Designing an antibody Fv against a bacterial acylphosphatase

How does a protein grip a surface crowded with charge? This site on a bacterial acylphosphatase sets a strand rich in carboxylates beside a helix bearing both charged and greasy side chains. Water already serves those charges well, so a binder must repay whatever it displaces. Every structure here is computed, and every verdict on binding is inferred from those structures, never measured.

The target sequence: MAKRLRLHGRVQGVFCRAYCSQYARLLKIHGAASNLADGTVQVFLNIDDPEMIRRYVSYLINNPKDFTFYGRIESVEEDDYSGSITGDYQF

The starting Fv: VH: EVQLVESGGGLVQPGGSLRLSCAASGFTFSDSTIHWVRQAPGKGLEWVAYISLPLLMFSYADSVKGRFTISADTSKNTAYLQMNSLRAEDTAVYYCARDDDDNGNNYYFAYWGQGTLVTVSS VL: DIQMTQSPSSLSASVGDRVTITCRASQSVYNYIAWYQQKPGKAPKLLIYSAKTLQSGVPSRFSGSGSGTDFTLTISSLQPEDFATYYCQQTRSSPNTFGQGTKVEIK

Predicted structure:
Amino acid sequence: MAKRLRLHGRVQGVFCRAYCSQYARLLKIHGAASNLADGTVQVFLNIDDPEMIRRYVSYLINNPKDFTFYGRIESVEEDDYSGSITGDYQF
Amino acid sequence: EVQLVESGGGLVQPGGSLRLSCAASGFTFSDSTIHWVRQAPGKGLEWVAYISLPLLMFSYADSVKGRFTISADTSKNTAYLQMNSLRAEDTAVYYCARDDDDNGNNYYFAYWGQGTLVTVSS
Amino acid sequence: DIQMTQSPSSLSASVGDRVTITCRASQSVYNYIAWYQQKPGKAPKLLIYSAKTLQSGVPSRFSGSGSGTDFTLTISSLQPEDFATYYCQQTRSSPNTFGQGTKVEIK
Repeated sequence: MAKRLRLHGRVQGVFCRAYCSQYARLLKIHGAASNLADGTVQVFLNIDDPEMIRRYVSYLINNPKDFTFYGRIESVEEDDYSGSITGDYQF
Repeated sequence: EVQLVESGGGLVQPGGSLRLSCAASGFTFSDSTIHWVRQAPGKGLEWVAYISLPLLMFSYADSVKGRFTISADTSKNTAYLQMNSLRAEDTAVYYCARDDDDNGNNYYFAYWGQGTLVTVSS
Repeated sequence: DIQMTQSPSSLSASVGDRVTITCRASQSVYNYIAWYQQKPGKAPKLLIYSAKTLQSGVPSRFSGSGSGTDFTLTISSLQPEDFATYYCQQTRSSPNTFGQGTKVEIK
């Protein structure tokens, strides 16, 4: 079972997908990130551990490694996902 | 003392809207996760939605996705459930509950409000 | 979504009986299970969390067991105040689904 996150805020054109990839790689989480037409960023995580998902989201919000991101994540919608994991940025 | 008090229930016609409130006290609201759980008359418990304030995360049950919106106002220590496009099947007592995360591993609800009744009928 | 199936849906028992209620998840939830008691007109009351951990103030006659997909709530010697409806809930993933409930009635 994978997870789908949808990031809301100022998240397109601000290095968000690369930023998501950097924290996923830091935590050894596989997945993908994509810009969606509604202005959000979709992130698939190929994990089902709720503690790791919360840690990943906490890192995205707090940016403890000071990775490049010029935007602001204002909220994160979470859903279960059972489809193919594909996107603009694979990690 | 931890307290959660729901309000905003009532009688509404199909297609109508209501906003439920969950007023919180006795704990640090901004560090919390709040859930809505409903129970149709004579039926079991159905999880509806959550909002995690420290993580800015939220999720909905499929049955309400697109029609309900969960939110919170930390200045008022209050969570909200905006219910739009109400259907007869949404008739239930709505509870709010606090997620008592023990080291981030398990979500369980030790604290519940008293519930507020929503009746959707023509 | 993870479906939770409780068994039985209802049972009749006498004071002093040992009561066993089971709950099965459609996929592994490890130990992310809670058990609740609910009396008519009241909010649910937490009994057990993390599959086996007794909530503070809950009598020791209540116990939980199991892991993965199969879980059991046991009441070792049923008391008059234990006639209620019991729910399991998985808390592994959203939606945090409940079982359909088990009503425990006086025989």

Numbering runs sequentially along each chain. Binder residues carry VH or VL, and unprefixed residues are the target's. At the outset, CDR-H2 pairs its backbone with the strand at V76 and E78, CDR-H3 meets R54 on the helix, and VL reaches D48 and P50. Each candidate edits the template, meaning the best design so far.

Following VL S94Y, how does the binder compare with the template? It is predicted to bind worse. The CDR-L3 serine only grazes K3, E78 and D80. Tyrosine rests against E78, but VH Y107 loses its hydrogen bond to R54 and trades places with VL R92 as a contact for P50. The ring may be crowding the interface.

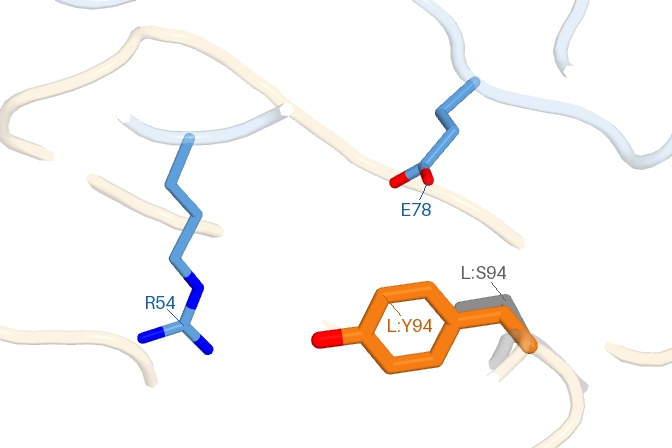
VL S94Y near R54 and E78, with the old side chain gray, the new one orange and target residues blue. In every panel, a dashed line is a polar contact in that particular model; the text goes by what most predictions agree on, which may be fewer bonds.

Are VH Y50V and VH F58E together likely to reinforce the interaction? No, they likely undermine it severely, and the model cannot place the binder reliably. In CDR-H2, the tyrosine hydrogen-bonds to E78, while the phenylalanine covers S75, V76 and E77. Valine has no hydroxyl, and glutamate brings acid to an acidic strand; either could be responsible.

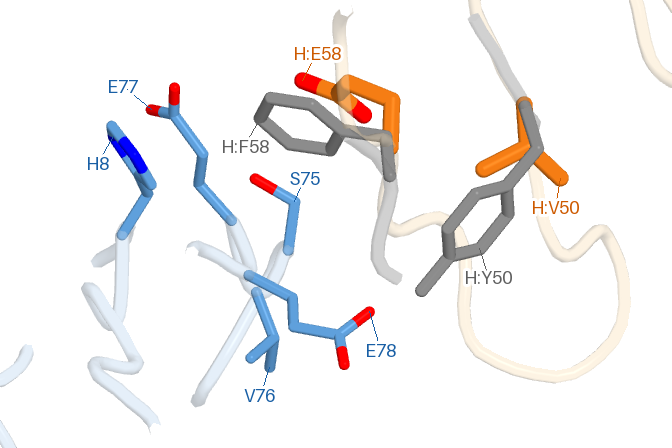
VH Y50V and VH F58E laid onto the template's pose, by H8 and S75 through E78.

How does VH S59D fare? It probably underperforms the template by a wide margin, with no dependable pose. This CDR-H2 serine sits against E78 and hydrogen-bonds to its backbone. Aspartate would presumably be repelled by E78 and D79, and cannot donate a hydrogen bond as the hydroxyl can.

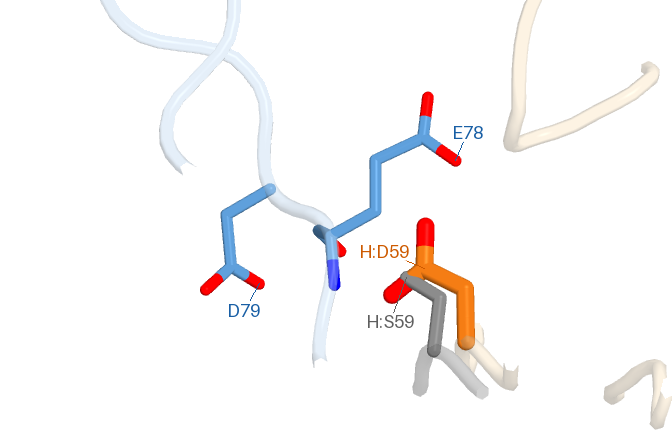
VH S59D beside E78 and D79.

What do VH L56R and VL S94A do to the thermodynamic favourability of binding? It is predicted to go up. The CDR-H2 arginine keeps leucine's contacts with I61 and E74 and its backbone pairing with V76, and adds a hydrogen bond to the I73 backbone, despite the like charge of R72 nearby. VL A94 gains a backbone hydrogen bond to K3. Neither edit can be credited alone, and both enter the template.

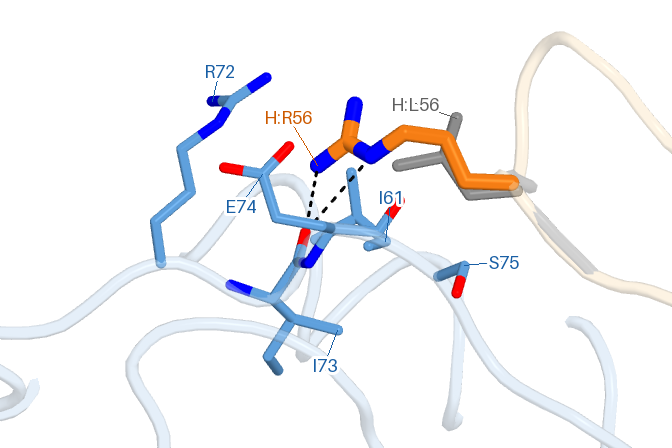
VH L56R among I61, R72, I73, E74 and S75.

With VH L55Y and VH F58G, how does binding compare? It is predicted to be far worse, and no trustworthy pose emerges. The CDR-H2 leucine lies against R54 and S58 on the helix, where tyrosine may be too large. Glycine removes the ring covering the strand and may loosen the paired backbone. We cannot separate the two effects.

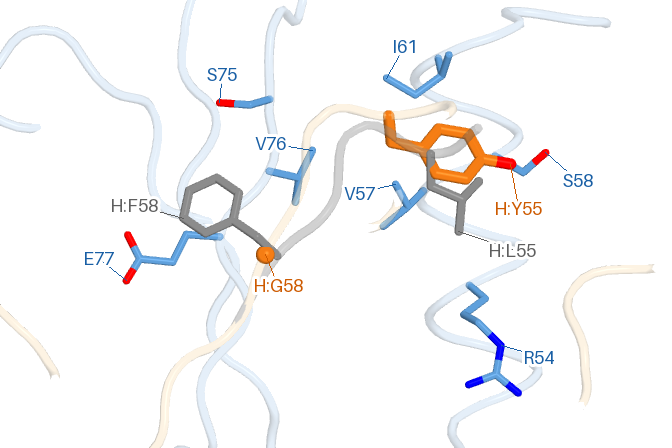
VH L55Y and VH F58G laid onto the template's pose, near R54, V57, S58, I61 and S75 through E77.

Is VH G104R likely to strengthen the interaction? No, it likely leaves it as is. The CDR-H3 glycine hydrogen-bonds to R54 through its backbone. Arginine hardly reaches R54, but VH N105 takes over with a hydrogen bond and close contact, which may compensate. The template keeps glycine.

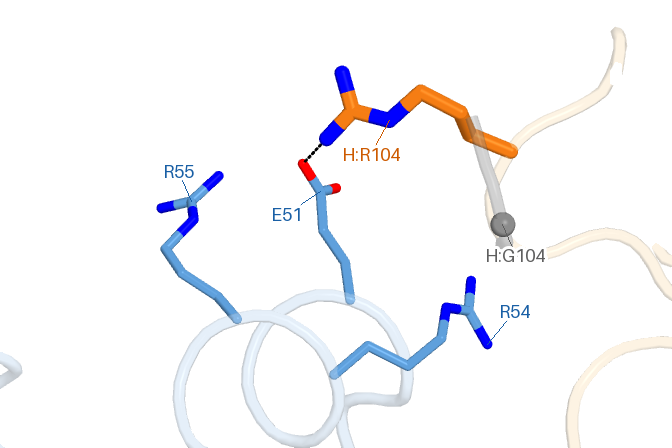
VH G104R near E51, R54 and R55.

How should we rate VL P95A? It probably outperforms the template by a large margin. The CDR-L3 proline only brushes D80 and has no backbone NH to donate. Alanine has one, and the backbones of both VL A95 and VL A94 now hydrogen-bond to D80. VL A94 also settles against E78, and VL Y32 bonds to D49. These gains apparently outweigh the lost links from VH G104 to R54 and from VL R92 to P50 and the D48 backbone. The edit joins the template.

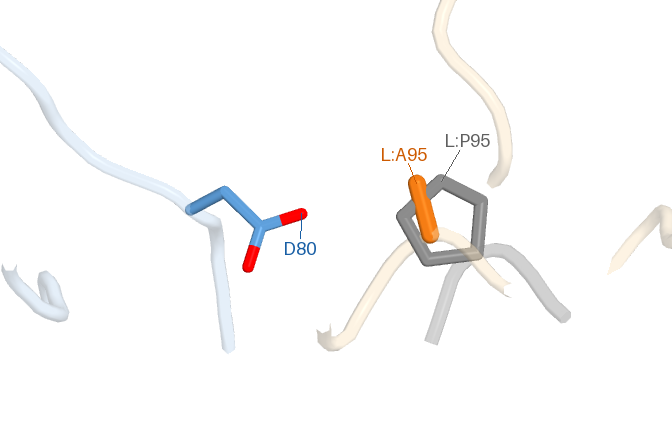
VL P95A beside D80.

Does VL T53S change how favourable binding is? By prediction, it is essentially unaffected. Neither threonine nor serine at this CDR-L2 position keeps steady contact with the target, so the missing methyl group has little to influence. Threonine stays.

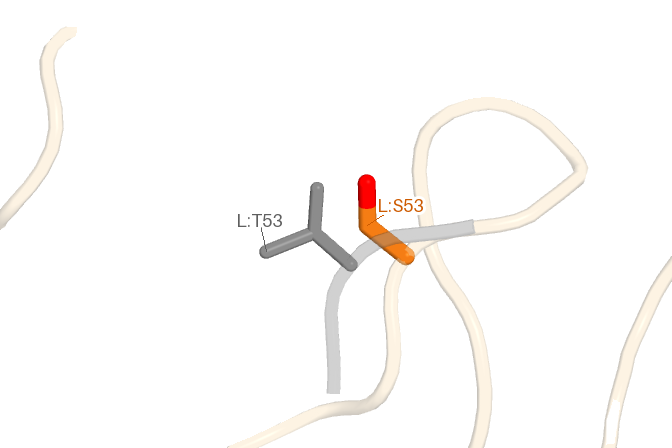
VL T53S, with no target residue close enough to draw.

After VH D99L, how does the binder stand against the template? It is predicted to bind far worse. In the template, this CDR-H3 aspartate forms a salt bridge with R54. Leucine makes no lasting target contact, and a new touch between VH Y107 and E51 seems poor compensation for depriving R54 of its counter-charge.

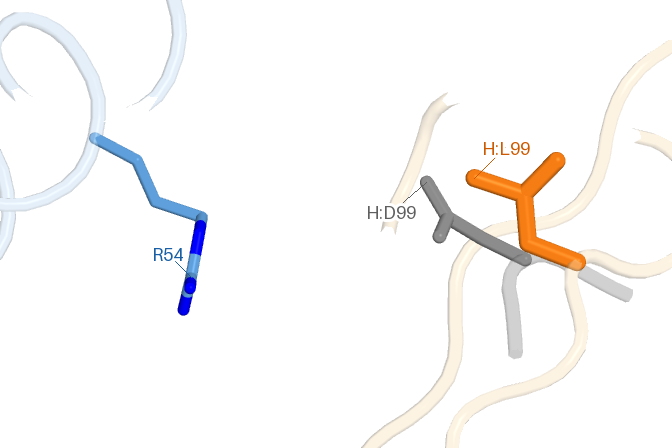
VH D99L near R54.

Are VH M57R and VH Y107D likely to reinforce binding? No, they likely weaken it greatly. The CDR-H2 methionine nestles among V57, V76 and E78; arginine keeps V57 and forms a salt bridge with E78, but leaves V76. The CDR-H3 tyrosine lies on P50 and R54 and hydrogen-bonds to the backbone of P50 and E51; aspartate holds none of this. The pose shifts, breaking the VH D99 salt bridge and the VL A94 contacts with E78 and D80. Either edit could be the cause, and the new ion pair does not rescue the candidate.

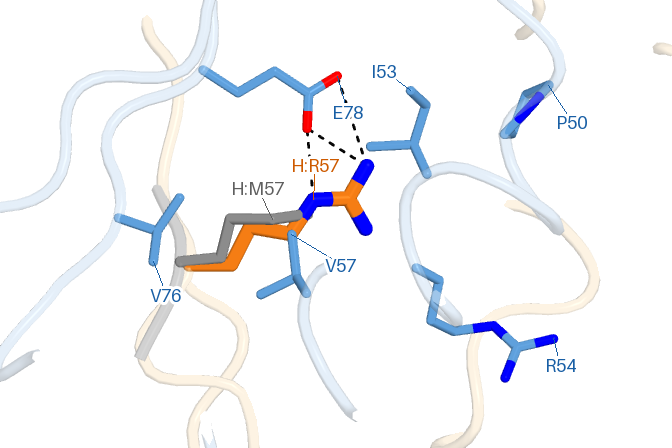
VH M57R among P50, I53, R54, V57, V76 and E78.

How do VH N106S and VL S93G measure up? The candidate probably matches the template. Old and new residues alike only skim the target, at R54 for the CDR-H3 position and around K3 and D80 for the CDR-L3 one. VL A95 loses its bond to D80, while VL Q27 meets M1, VL Y30 bonds to D48 and the VL R92 backbone bonds to K3. The exchange appears even, and neither edit is kept.

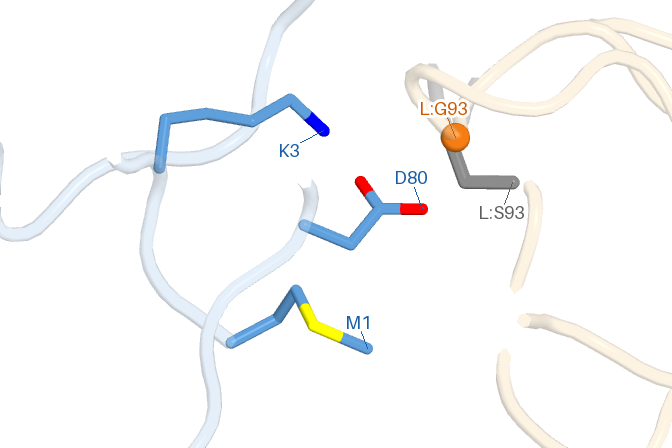
VL S93G near M1, K3 and D80.

How does VL R92A affect the favourability of binding? It is predicted to stay about level. The CDR-L3 salt bridge to D48 disappears, but VL Y30 moves against D48 and hydrogen-bonds to it, and VL A94 touches D79. A neighbour can apparently stand in for this ion pair. The template retains arginine.

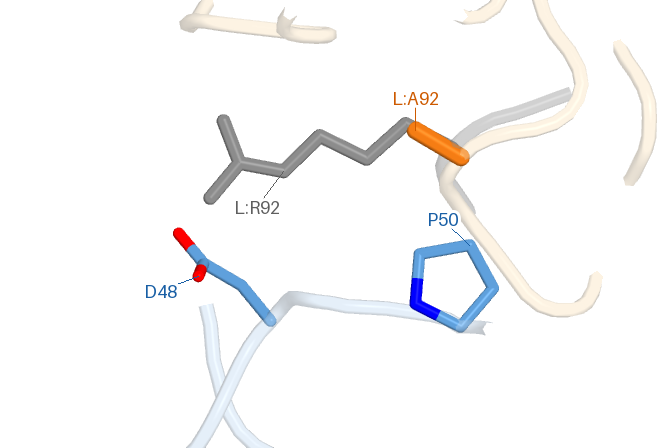
VL R92A near D48 and P50.

Following VL A94F, how does binding compare? It is predicted to be far worse. Alanine fits against E78 with its backbone bonded to D80. Phenylalanine loses that bond and scarcely meets E78, although VH N105 picks up E51. As with tyrosine earlier, a ring seems too bulky here.

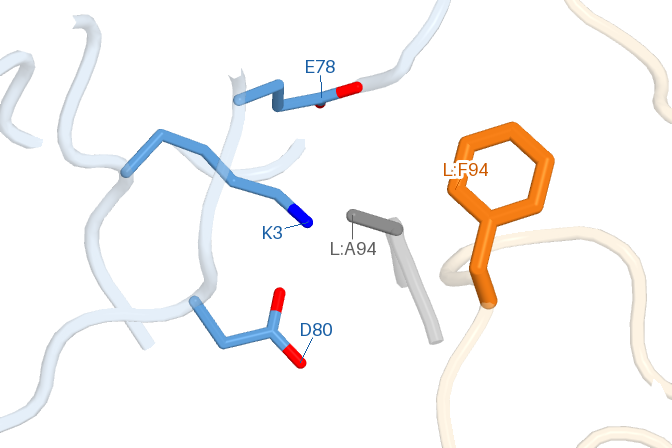
VL A94F near K3, E78 and D80.

Is the interaction likely to be reinforced by VH F58I? No, it is likely undermined. Isoleucine preserves the backbone pairing with V76 and E78 and still touches E77, but no longer covers S75 and V76. This single edit suggests that the ring's broad face contributes beyond the backbone bonds.

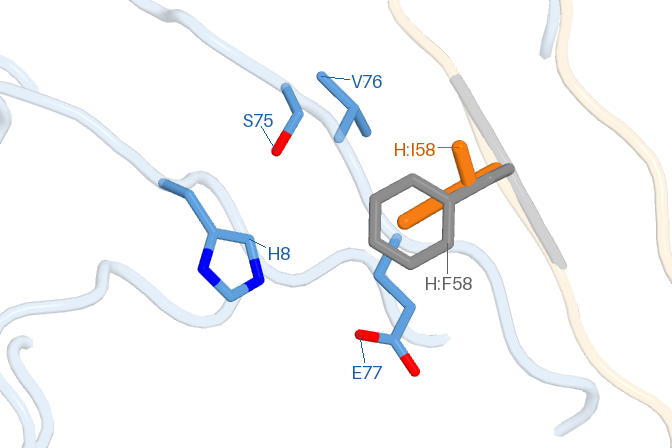
VH F58I by H8, S75, V76 and E77.

What should we make of VL A94N? It probably underperforms the template. Asparagine stays against E78 and hydrogen-bonds to K3 and the E78 backbone, while VH N105 bonds to E51. Yet the backbone bond from this position to D80 is gone. Additional polar contacts may not repay that loss and the cost of shedding water.

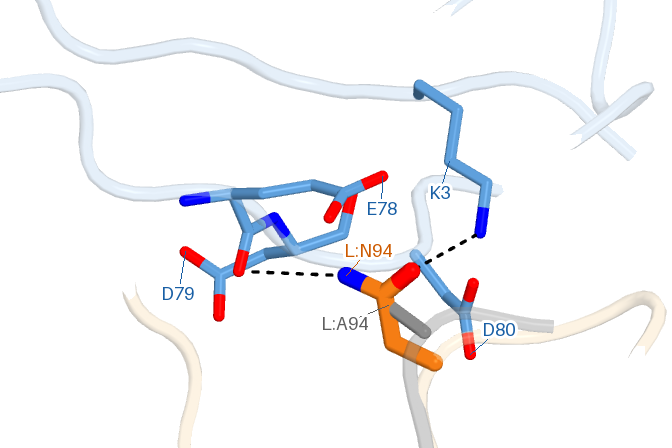
VL A94N among K3, E78, D79 and D80.

The best design overall carries VH L56R, VL S94A and VL P95A. It has a confidently modelled interface and is predicted to bind far better than the start.

Its sequence: VH: EVQLVESGGGLVQPGGSLRLSCAASGFTFSDSTIHWVRQAPGKGLEWVAYISLPLRMFSYADSVKGRFTISADTSKNTAYLQMNSLRAEDTAVYYCARDDDDNGNNYYFAYWGQGTLVTVSS VL: DIQMTQSPSSLSASVGDRVTITCRASQSVYNYIAWYQQKPGKAPKLLIYSAKTLQSGVPSRFSGSGSGTDFTLTISSLQPEDFATYYCQQTRSAANTFGQGTKVEIK

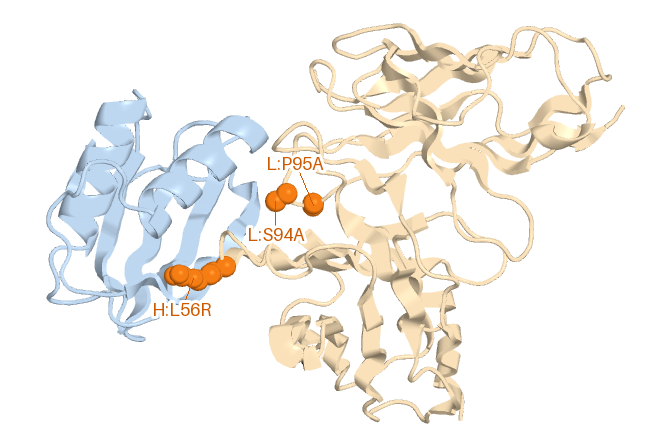
The final complex, target pale blue and binder pale orange, with side chains that differ from the start as orange spheres.

So what does this target want? Along its strand, the predictions favour CDR-H2 backbone pairing with V76 and E78, an aromatic ring at VH 58 and a small, neutral hydrogen-bond donor at VH 59. The favoured design also has arginine at VH 56, leucine and methionine at VH 55 and 57, and tyrosines at VH 50 and 107, though these were changed only in pairs. At the helix, the predictions favour an acid at VH 99 to meet R54. At D80 they favour accessible CDR-L3 backbone, with small alanines at VL 94 and 95. VH 104 and 106 and VL 53, 92 and 93 tolerate the changes tried.

The predictions argue against adding acid beside the acidic strand, putting larger side chains at VL 94, keeping proline at VL 95, and leaving R54 without its charged partner.